# Side-chain replacements in a nanobody against a Paenibacillus DUF4183 protein

The target is a DUF4183 domain-containing protein from Paenibacillus, possibly just one domain of the full protein.

Target sequence: MVGGVIHIRARASLDLTSCKPEKKKKRKSTKAEYVSKTCFFYAISDGDKRCYTEADRTKGYGVQSIPDPETVTFTQVFINGVLQPSTLYRINKGEIIIISKDVPDKGVPIIVQSIRIYKRRLGRG

The binder is a 115-residue nanobody, numbered sequentially along its chain rather than by an antibody scheme.

Starting sequence: QVQLVESGGALVQPGGSLRLSCAASGFPLSEYDGRWYRQAPGKEREWVAGMDEEDLETSYEDSVKGRFTISRDDARNTVYLQMNSLKPEDTAVYYCNVEGFFEYWGQGTQVTVSS

Computed backbone of the complex, before any changes:
Amino acid sequence: MVGGVIHIRARASLDLTSCKPEKKKKRKSTKAEYVSKTCFFYAISDGDKRCYTEADRTKGYGVQSIPDPETVTFTQVFINGVLQPSTLYRINKGEIIIISKDVPDKGVPIIVQSIRIYKRRLGRG
Amino acid sequence: QVQLVESGGALVQPGGSLRLSCAASGFPLSEYDGRWYRQAPGKEREWVAGMDEEDLETSYEDSVKGRFTISRDDARNTVYLQMNSLKPEDTAVYYCNVEGFFEYWGQGTQVTVSS
Repeated sequence: MVGGVIHIRARASLDLTSCKPEKKKKRKSTKAEYVSKTCFFYAISDGDKRCYTEADRTKGYGVQSIPDPETVTFTQVFINGVLQPSTLYRINKGEIIIISKDVPDKGVPIIVQSIRIYKRRLGRG
Repeated sequence: QVQLVESGGALVQPGGSLRLSCAASGFPLSEYDGRWYRQAPGKEREWVAGMDEEDLETSYEDSVKGRFTISRDDARNTVYLQMNSLKPEDTAVYYCNVEGFFEYWGQGTQVTVSS
């Protein structure tokens, strides 16, 4: 009499350690015709001030500026993480002016994102 | 304070060598394409050499290929132009240019190749 059950378990596992759920064929790198570059400015509202200059930047986030809007492709402003219509603010070189009816509450983050898109000049400089 | 400052221009004899430096302050050069231009008296400024920030691919104007080398030292935040086998026609003011979110130019450094 032989009594015994050999329990054979097939293991299935998913690799969830990366954000690459499928293997894609890698293409030889070719450079895009256009380049996108981004510049940030971060400030914290004091609850009263409407005009923020580069001196108001939150320290510790690297190089920050508010470029002349005529030198960039477009600018986006986020208040408390919410993208603002351009009618609620004005951007000049080195400053943002809040012109909405109410000012942001004290402690609310203000972010100016400036984007420059330009044609790559490889080979000509 | 954002600055680009070229240095290293000098008077040299034909066949000599020179290394130009372009030191940046106020921003990281690693985020910018690096380029060298030159302008001889009475002529338009012309492109000499370039380095792409993304993959560090270099390129050169035909008359300097094999003689000039562009390079970058990220620890020193500096772009270089090594110029070998210099000729009288290399005489010019050499300008550093970088382009990324902004575009910056240096003030130039004079290179004179004369016997």

The site on the target combines strand residues, including Lys37, Thr38, Cys39, Ser114, Ile115, Arg116 and Tyr118, with loops carrying Glu33, Pro67, Val72, Arg120, Arg121 and Leu122. It is rich in positive charge, with some nonpolar surface alongside.

Every structure here, and every verdict on whether binding rises, falls or holds, is computed rather than measured. Each mutant is made from the working design, the best so far, and compared with it. Replacements are always in the nanobody.

1. Gly34Ala/Glu103Lys changes a CDR1 glycine with no steady target contact and a CDR3 glutamate that forms a salt bridge with the target's Arg121. The pair leaves the nanobody an equally good binder in the prediction, and the working design stays. Neither new residue holds a contact, and the binder's Glu99 also loses its bridge to Arg121. Those charge pairs appear dispensable here.

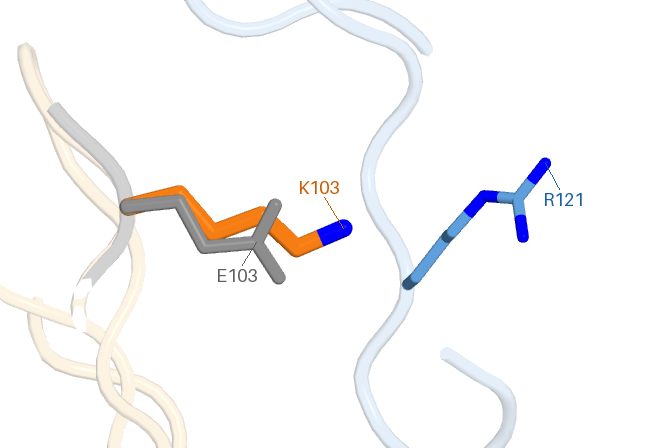
Glu103Lys beside the target's Arg121, with the old side chain in gray, the new one in orange and the target in blue. Throughout, dashed lines are the polar contacts of just the one model drawn; the text follows the consensus of the predictions, so the two can differ.

2. Glu99Asp shortens a CDR3 residue that bridges to the target's Arg116 and Arg121 and rests against Tyr118. Predicted binding is lower, and the replacement is dropped. The mutant has no reliable modelled position on the target, so its contacts are unknown. Aspartate keeps the charge but is one carbon shorter, which suggests that reach matters.

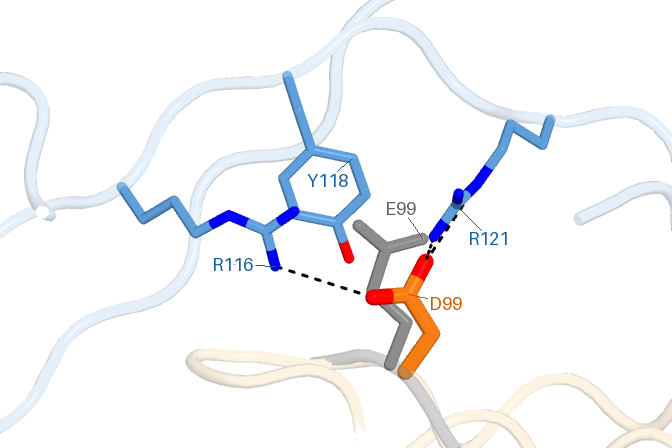
Glu99Asp with the target's Arg116, Tyr118 and Arg121.

3. Gly100Ala/Phe102Gly alters two CDR3 residues: the backbone of Gly100 hydrogen-bonds to the target's Arg116, and Phe102 lies against Pro67. The mutant is modelled as a severely compromised binder, with no dependable placement, and is set aside. Adding a side chain at one position and removing one nearby could reshape the loop, but the two effects cannot be separated.

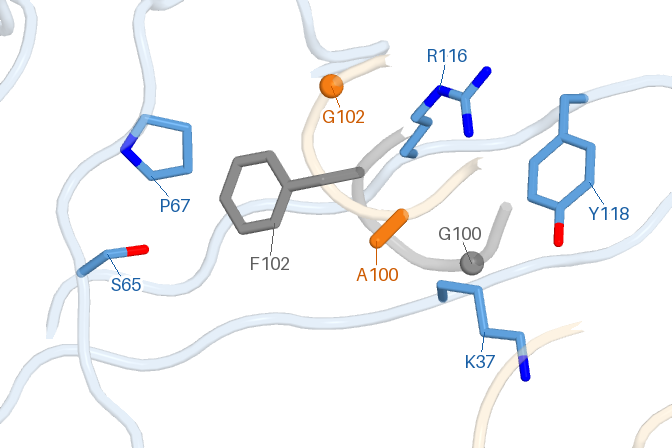
Gly100Ala/Phe102Gly laid onto the earlier design's pose, near the target's Ser65, Pro67 and Arg116.

4. Gly100Asn/Phe102His puts polar side chains at the same positions, which touch the target's Arg116 and Pro67. This leaves a weaker predicted binder whose docking is uncertain, and it is not kept. The loss is smaller than with alanine and glycine. Perhaps histidine preserves some ring contact, or asparagine better tolerates backbone shapes that suit glycine.

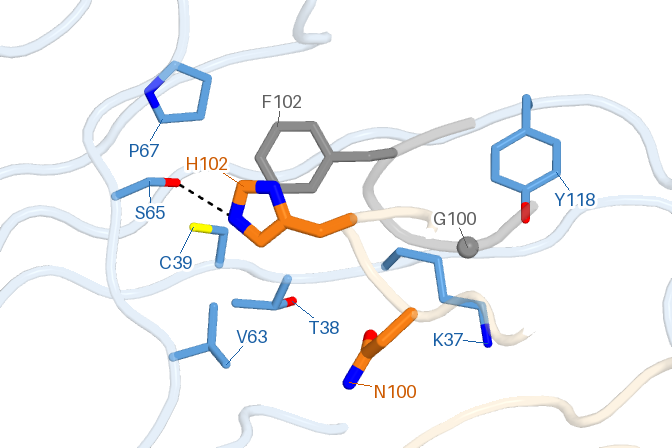
Gly100Asn/Phe102His with the target's Lys37, Cys39, Pro67 and Tyr118 among the residues drawn.

5. Leu56Gly/Glu99Asp removes a CDR2 side chain with no steady target contact and shortens the glutamate that meets the target's Arg116, Tyr118 and Arg121. Computed binding is lower, so the working design stands. No clear binding geometry emerges. The result resembles Glu99Asp alone, and there is no sign that glycine compensates.

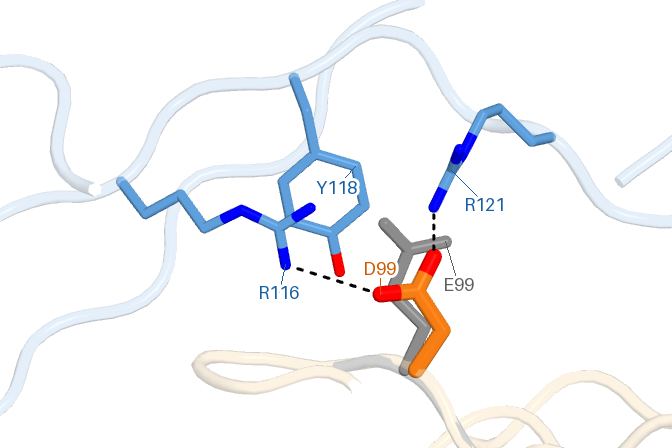
Glu99Asp from this mutant, beside the target's Arg116, Tyr118 and Arg121.

6. Glu53Thr/Phe101Tyr replaces a CDR2 salt-bridge partner of the target's Lys37 and adds a hydroxyl to a CDR3 ring. That ring nestles among the target's Lys37, Thr38, Cys39, Pro67, Val72, Ser114, Ile115 and Arg116. The mutant is predicted to be a compromised binder, cannot be placed reliably and is discarded. Losing the charge pair or crowding a polar group into the pocket could each be responsible.

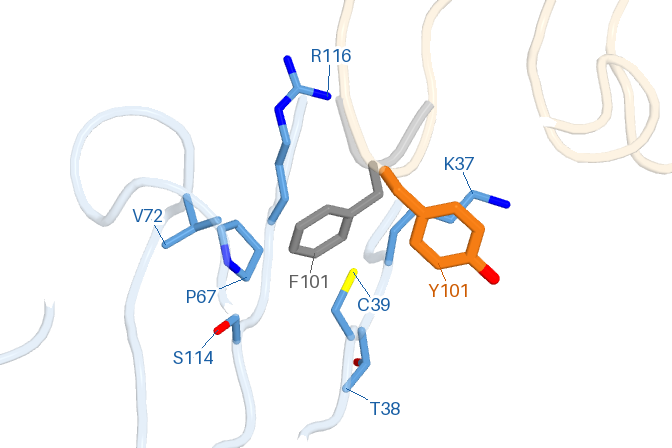
Phe101Tyr among target residues including Cys39, Pro67, Val72 and Ser114.

7. Glu99Gln keeps the length but removes the charge of the residue that meets the target's Arg116, Arg121 and Tyr118. It leaves an equally good binder by prediction, and the working design retains glutamate. Gln99 loses both salt bridges but stays against Tyr118. The backbone hydrogen bond to Arg116 passes from the binder's Gly100 to Phe101, and Phe102 picks up the target's Cys39. Set beside the aspartate result, this suggests that length counts for more than charge at position 99.

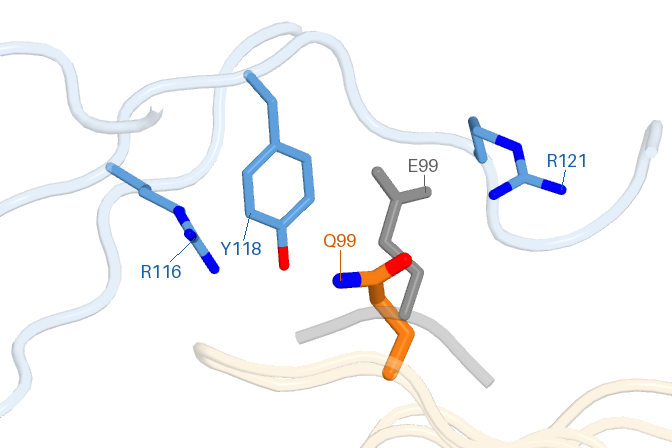
Glu99Gln with the target's Arg116, Tyr118 and Arg121.

8. Asp52Glu/Glu53Asp swaps two neighboring CDR2 acids. Asp52 bridges to the target's Lys31 and Arg120, and Glu53 to Lys37. Predicted binding is higher, and this becomes the working design. Glu52 lies against Arg120 and Leu122 and keeps the Arg120 bridge, though it sits near the target's like-charged Glu33. Asp53 now bridges to both Lys37 and Arg120, and the binder's Asp33 in CDR1 also engages Arg120. Bridges from positions 52 and 55 to Lys31 disappear. Gathering acids around Arg120 seems to be worth that trade.

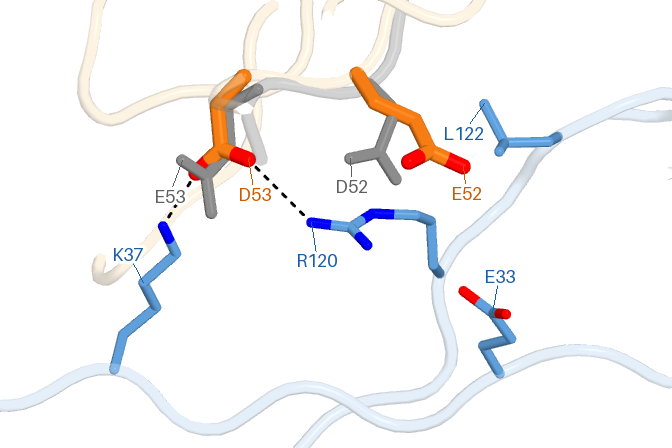
Asp52Glu/Glu53Asp, with the old binder laid onto the new pose, near the target's Glu33, Lys37, Arg120 and Leu122.

9. Asp33Tyr/Glu99Pro replaces the CDR1 partner of the target's Arg120 and the CDR3 partner of Arg116, Tyr118 and Arg121. The mutant is modelled as a badly compromised binder, without a trustworthy placement, and goes no further. Tyrosine trades a small acid for a bulky ring, while proline constrains the backbone and lacks glutamate's reach. Either could be damaging.

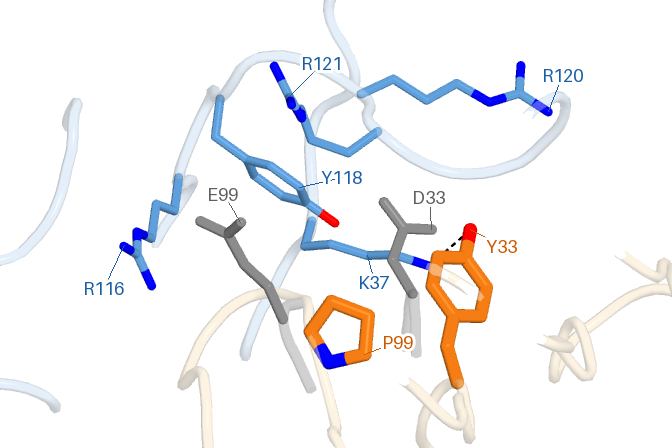
Asp33Tyr/Glu99Pro with the target's Lys37, Arg116, Tyr118, Arg120 and Arg121.

10. Asp53Glu restores the longer acid at the position that bridges the target's Lys37 and Arg120. It leaves a weaker predicted binder, so aspartate stays. Glu53 holds only Lys37, the binder's Asp33 lets go of Arg120, and Glu52 no longer lies against it. New bridges from Glu54 to Arg120 and Asp55 to Lys31 evidently do not make up the loss. This single reversal shows that the shorter acid matters, probably by letting several residues settle around Arg120.

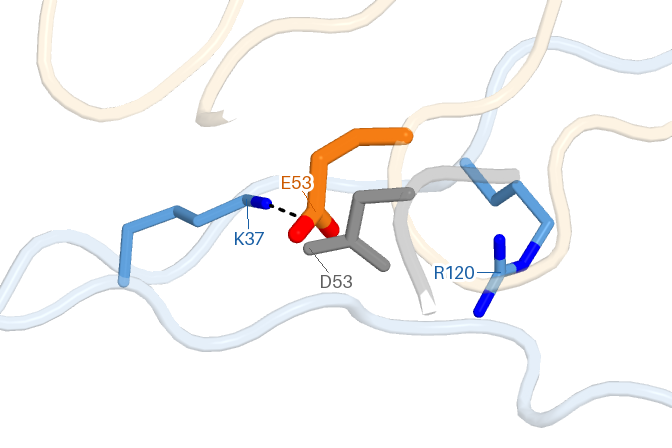
Asp53Glu beside the target's Lys37 and Arg120.

11. Asp33Gln/Glu103Gln neutralizes the binder's partners for the target's Arg120 and Arg121, respectively. Computed binding is lower, and neither replacement is kept. Gln33 only grazes Val35, Tyr118 and Arg120, and Gln103 only brushes Arg116. The binder's Asp53 also loses Arg120, while Asp55 regains Lys31. Since position 103 tolerated lysine in the first mutant, disruption around Arg120 is the likelier cause.

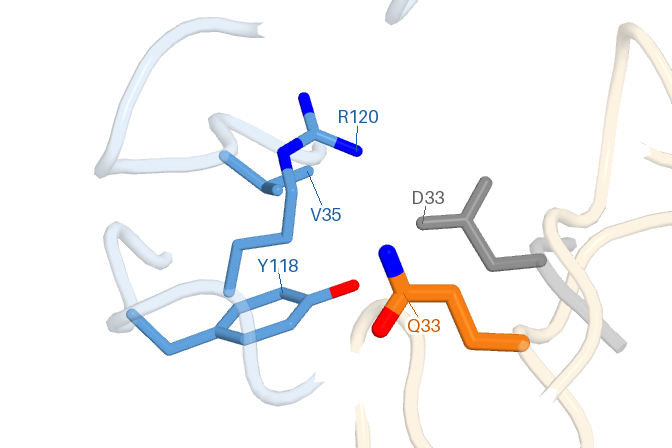
Asp33Gln with the target's Val35, Tyr118 and Arg120.

12. Glu57Gln/Glu99Asp neutralizes a CDR2 residue in faint contact with the target's Lys28 and shortens the partner of Arg116, Tyr118 and Arg121. The prediction is a severely compromised binder with no settled position, and the working design is unchanged. Glu57 has little contact to lose, so suspicion falls on position 99.

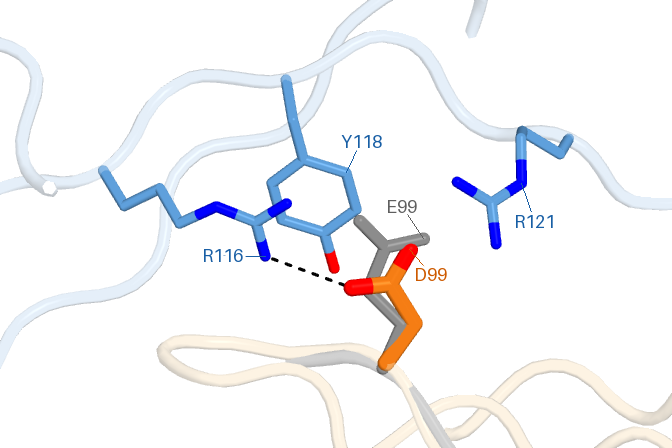
Glu99Asp from this pair, near the target's Arg116, Tyr118 and Arg121.

13. Glu99Asp now comes alone in the current working design, where the glutamate still meets the target's Arg116, Tyr118 and Arg121. It leaves a far weaker predicted binder, again without a reliable placement, and is rejected. Shortening this side chain is enough to account for the previous mutant's loss, and the rearranged CDR2 does not rescue it.

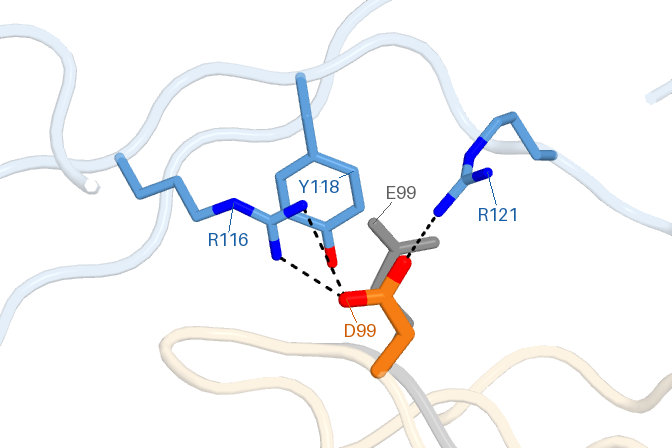
Glu99Asp alone, with the target's Arg116, Tyr118 and Arg121.

14. Arg35Asp/Phe102Gln reverses a CDR1 charge and removes a CDR3 ring. Arg35 lies along the target's Arg121 and hydrogen-bonds to its backbone despite their like charges, while Phe102 lightly touches Ser65, Pro67 and Arg116. Predicted binding is much lower, the docking is unresolved and the pair is dropped. An acid facing Arg121 looks attractive, but aspartate cannot supply arginine's reach or donate that hydrogen bond. Losing the ring may also contribute.

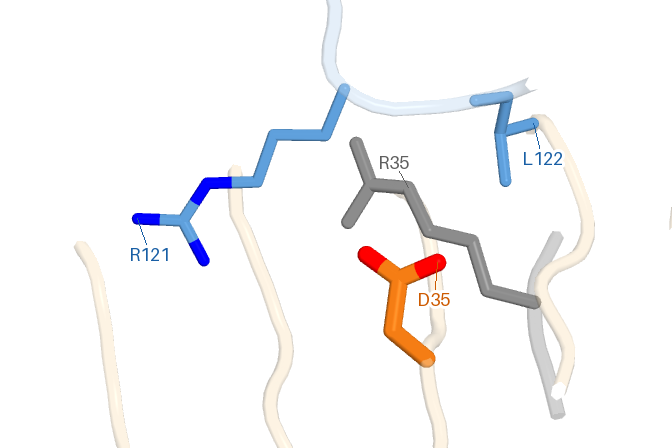
Arg35Asp beside the target's Arg121 and Leu122.

15. Asp33Glu/Phe101Pro lengthens a partner of the target's Arg120 and replaces the ring seated among Lys37, Cys39, Pro67, Val72 and their neighbors. The mutant is computed to be a badly compromised binder, with no credible placement, and is not carried forward. Proline probably underfills the pocket and bends the loop, though the longer acid could also disturb the arrangement at Arg120.

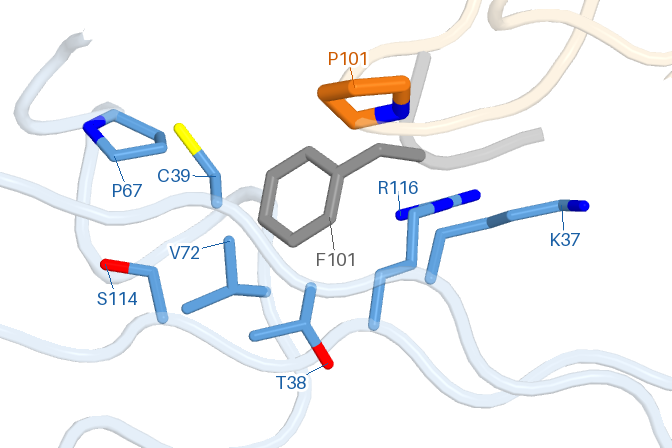
Phe101Pro among target residues including Lys37, Cys39, Pro67 and Val72.

16. Glu52Arg reverses the charge of a residue that bridges to the target's Arg120, touches Leu122 and sits near the target's Glu33. It leaves a stronger predicted binder and becomes the working design. Arg52 still lies against Arg120, now with like charges close together, and the binder's Glu54 gains a bridge to that arginine. Relieving repulsion from the target's Glu33 and the binder's own clustered acids may outweigh the new repulsion, although the contacts do not settle this.

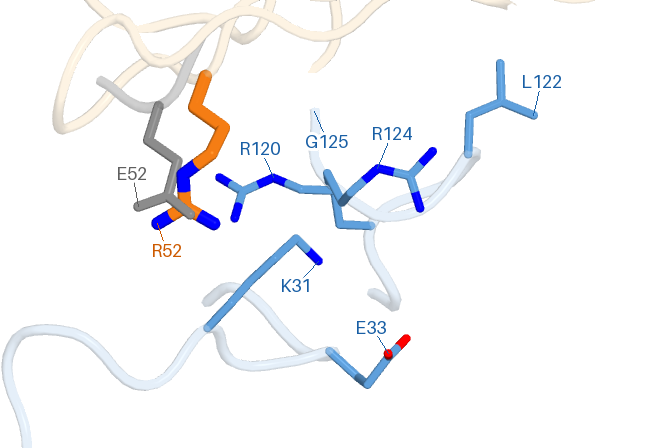
Glu52Arg with target residues including Lys31, Glu33, Arg120 and Leu122.

17. Arg52Lys/Phe101Met changes the basic residue beside the target's Arg120 and the ring in the pocket around Cys39. Predicted binding is higher, and both replacements enter the working design. Lys52 forms a salt bridge with the target's Glu33 and lies against Arg120 and Leu122. Met101 gives up Pro67 and Val72 but keeps Lys37, Thr38, Cys39, Ser114, Ile115 and Arg116, while the binder's Glu99 now rests against Arg116. The new charge pair and methionine's flexible fit are both plausible benefits, but neither is tested alone.

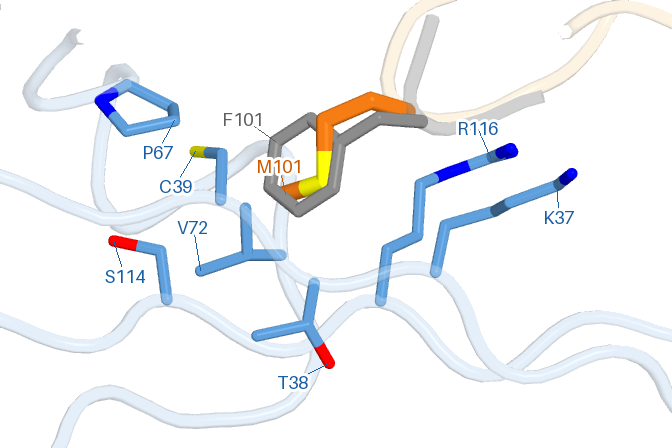
Phe101Met among target residues including Lys37, Thr38, Cys39, Ser114 and Arg116.

This last mutant is the best design overall, differing from the start by Asp52Lys/Glu53Asp/Phe101Met. It is predicted to bind far better than the starting nanobody, with moderate confidence in the modelled interface.

Final sequence: QVQLVESGGALVQPGGSLRLSCAASGFPLSEYDGRWYRQAPGKEREWVAGMKDEDLETSYEDSVKGRFTISRDDARNTVYLQMNSLKPEDTAVYYCNVEGMFEYWGQGTQVTVSS

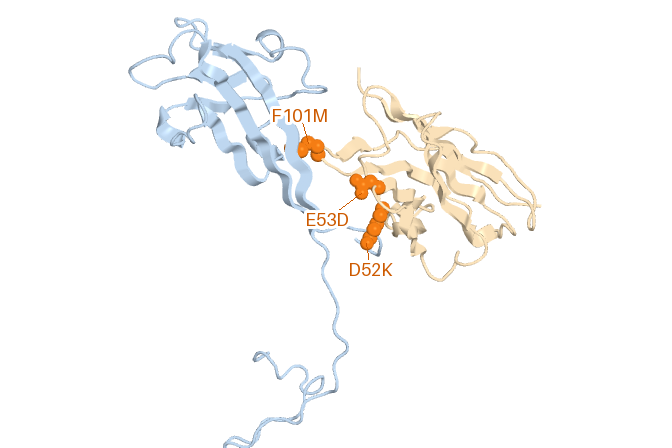
The final complex, with the target in pale blue, the binder in pale orange and side chains that differ from the start as orange spheres.

## What this target wants from a binder

The predictions favor well-placed acids around the target's Arg120: aspartate at binder position 33, aspartate at 53, where it also reaches Lys37, and support from Glu54. At position 52 they favor a long basic side chain, with lysine able to pair with the target's Glu33 while touching Arg120 and Leu122.

In CDR3, position 99 appears to need the length of glutamate or glutamine beside the target's Tyr118. Position 101 suits a sizable nonpolar side chain, methionine or phenylalanine, against the strands carrying Cys39 and Ile115. Gly100, Phe102 and Arg35 are safest retained, although they are only ever replaced in pairs. The charge at 103 seems less important.

The clearest things to avoid are aspartate at 99 and glutamate at 53. Proline at 99 or 101 is also suspect, on the evidence of double mutants. Even on this positively charged site, the predictions reward side-chain length and placement more than extra negative charge.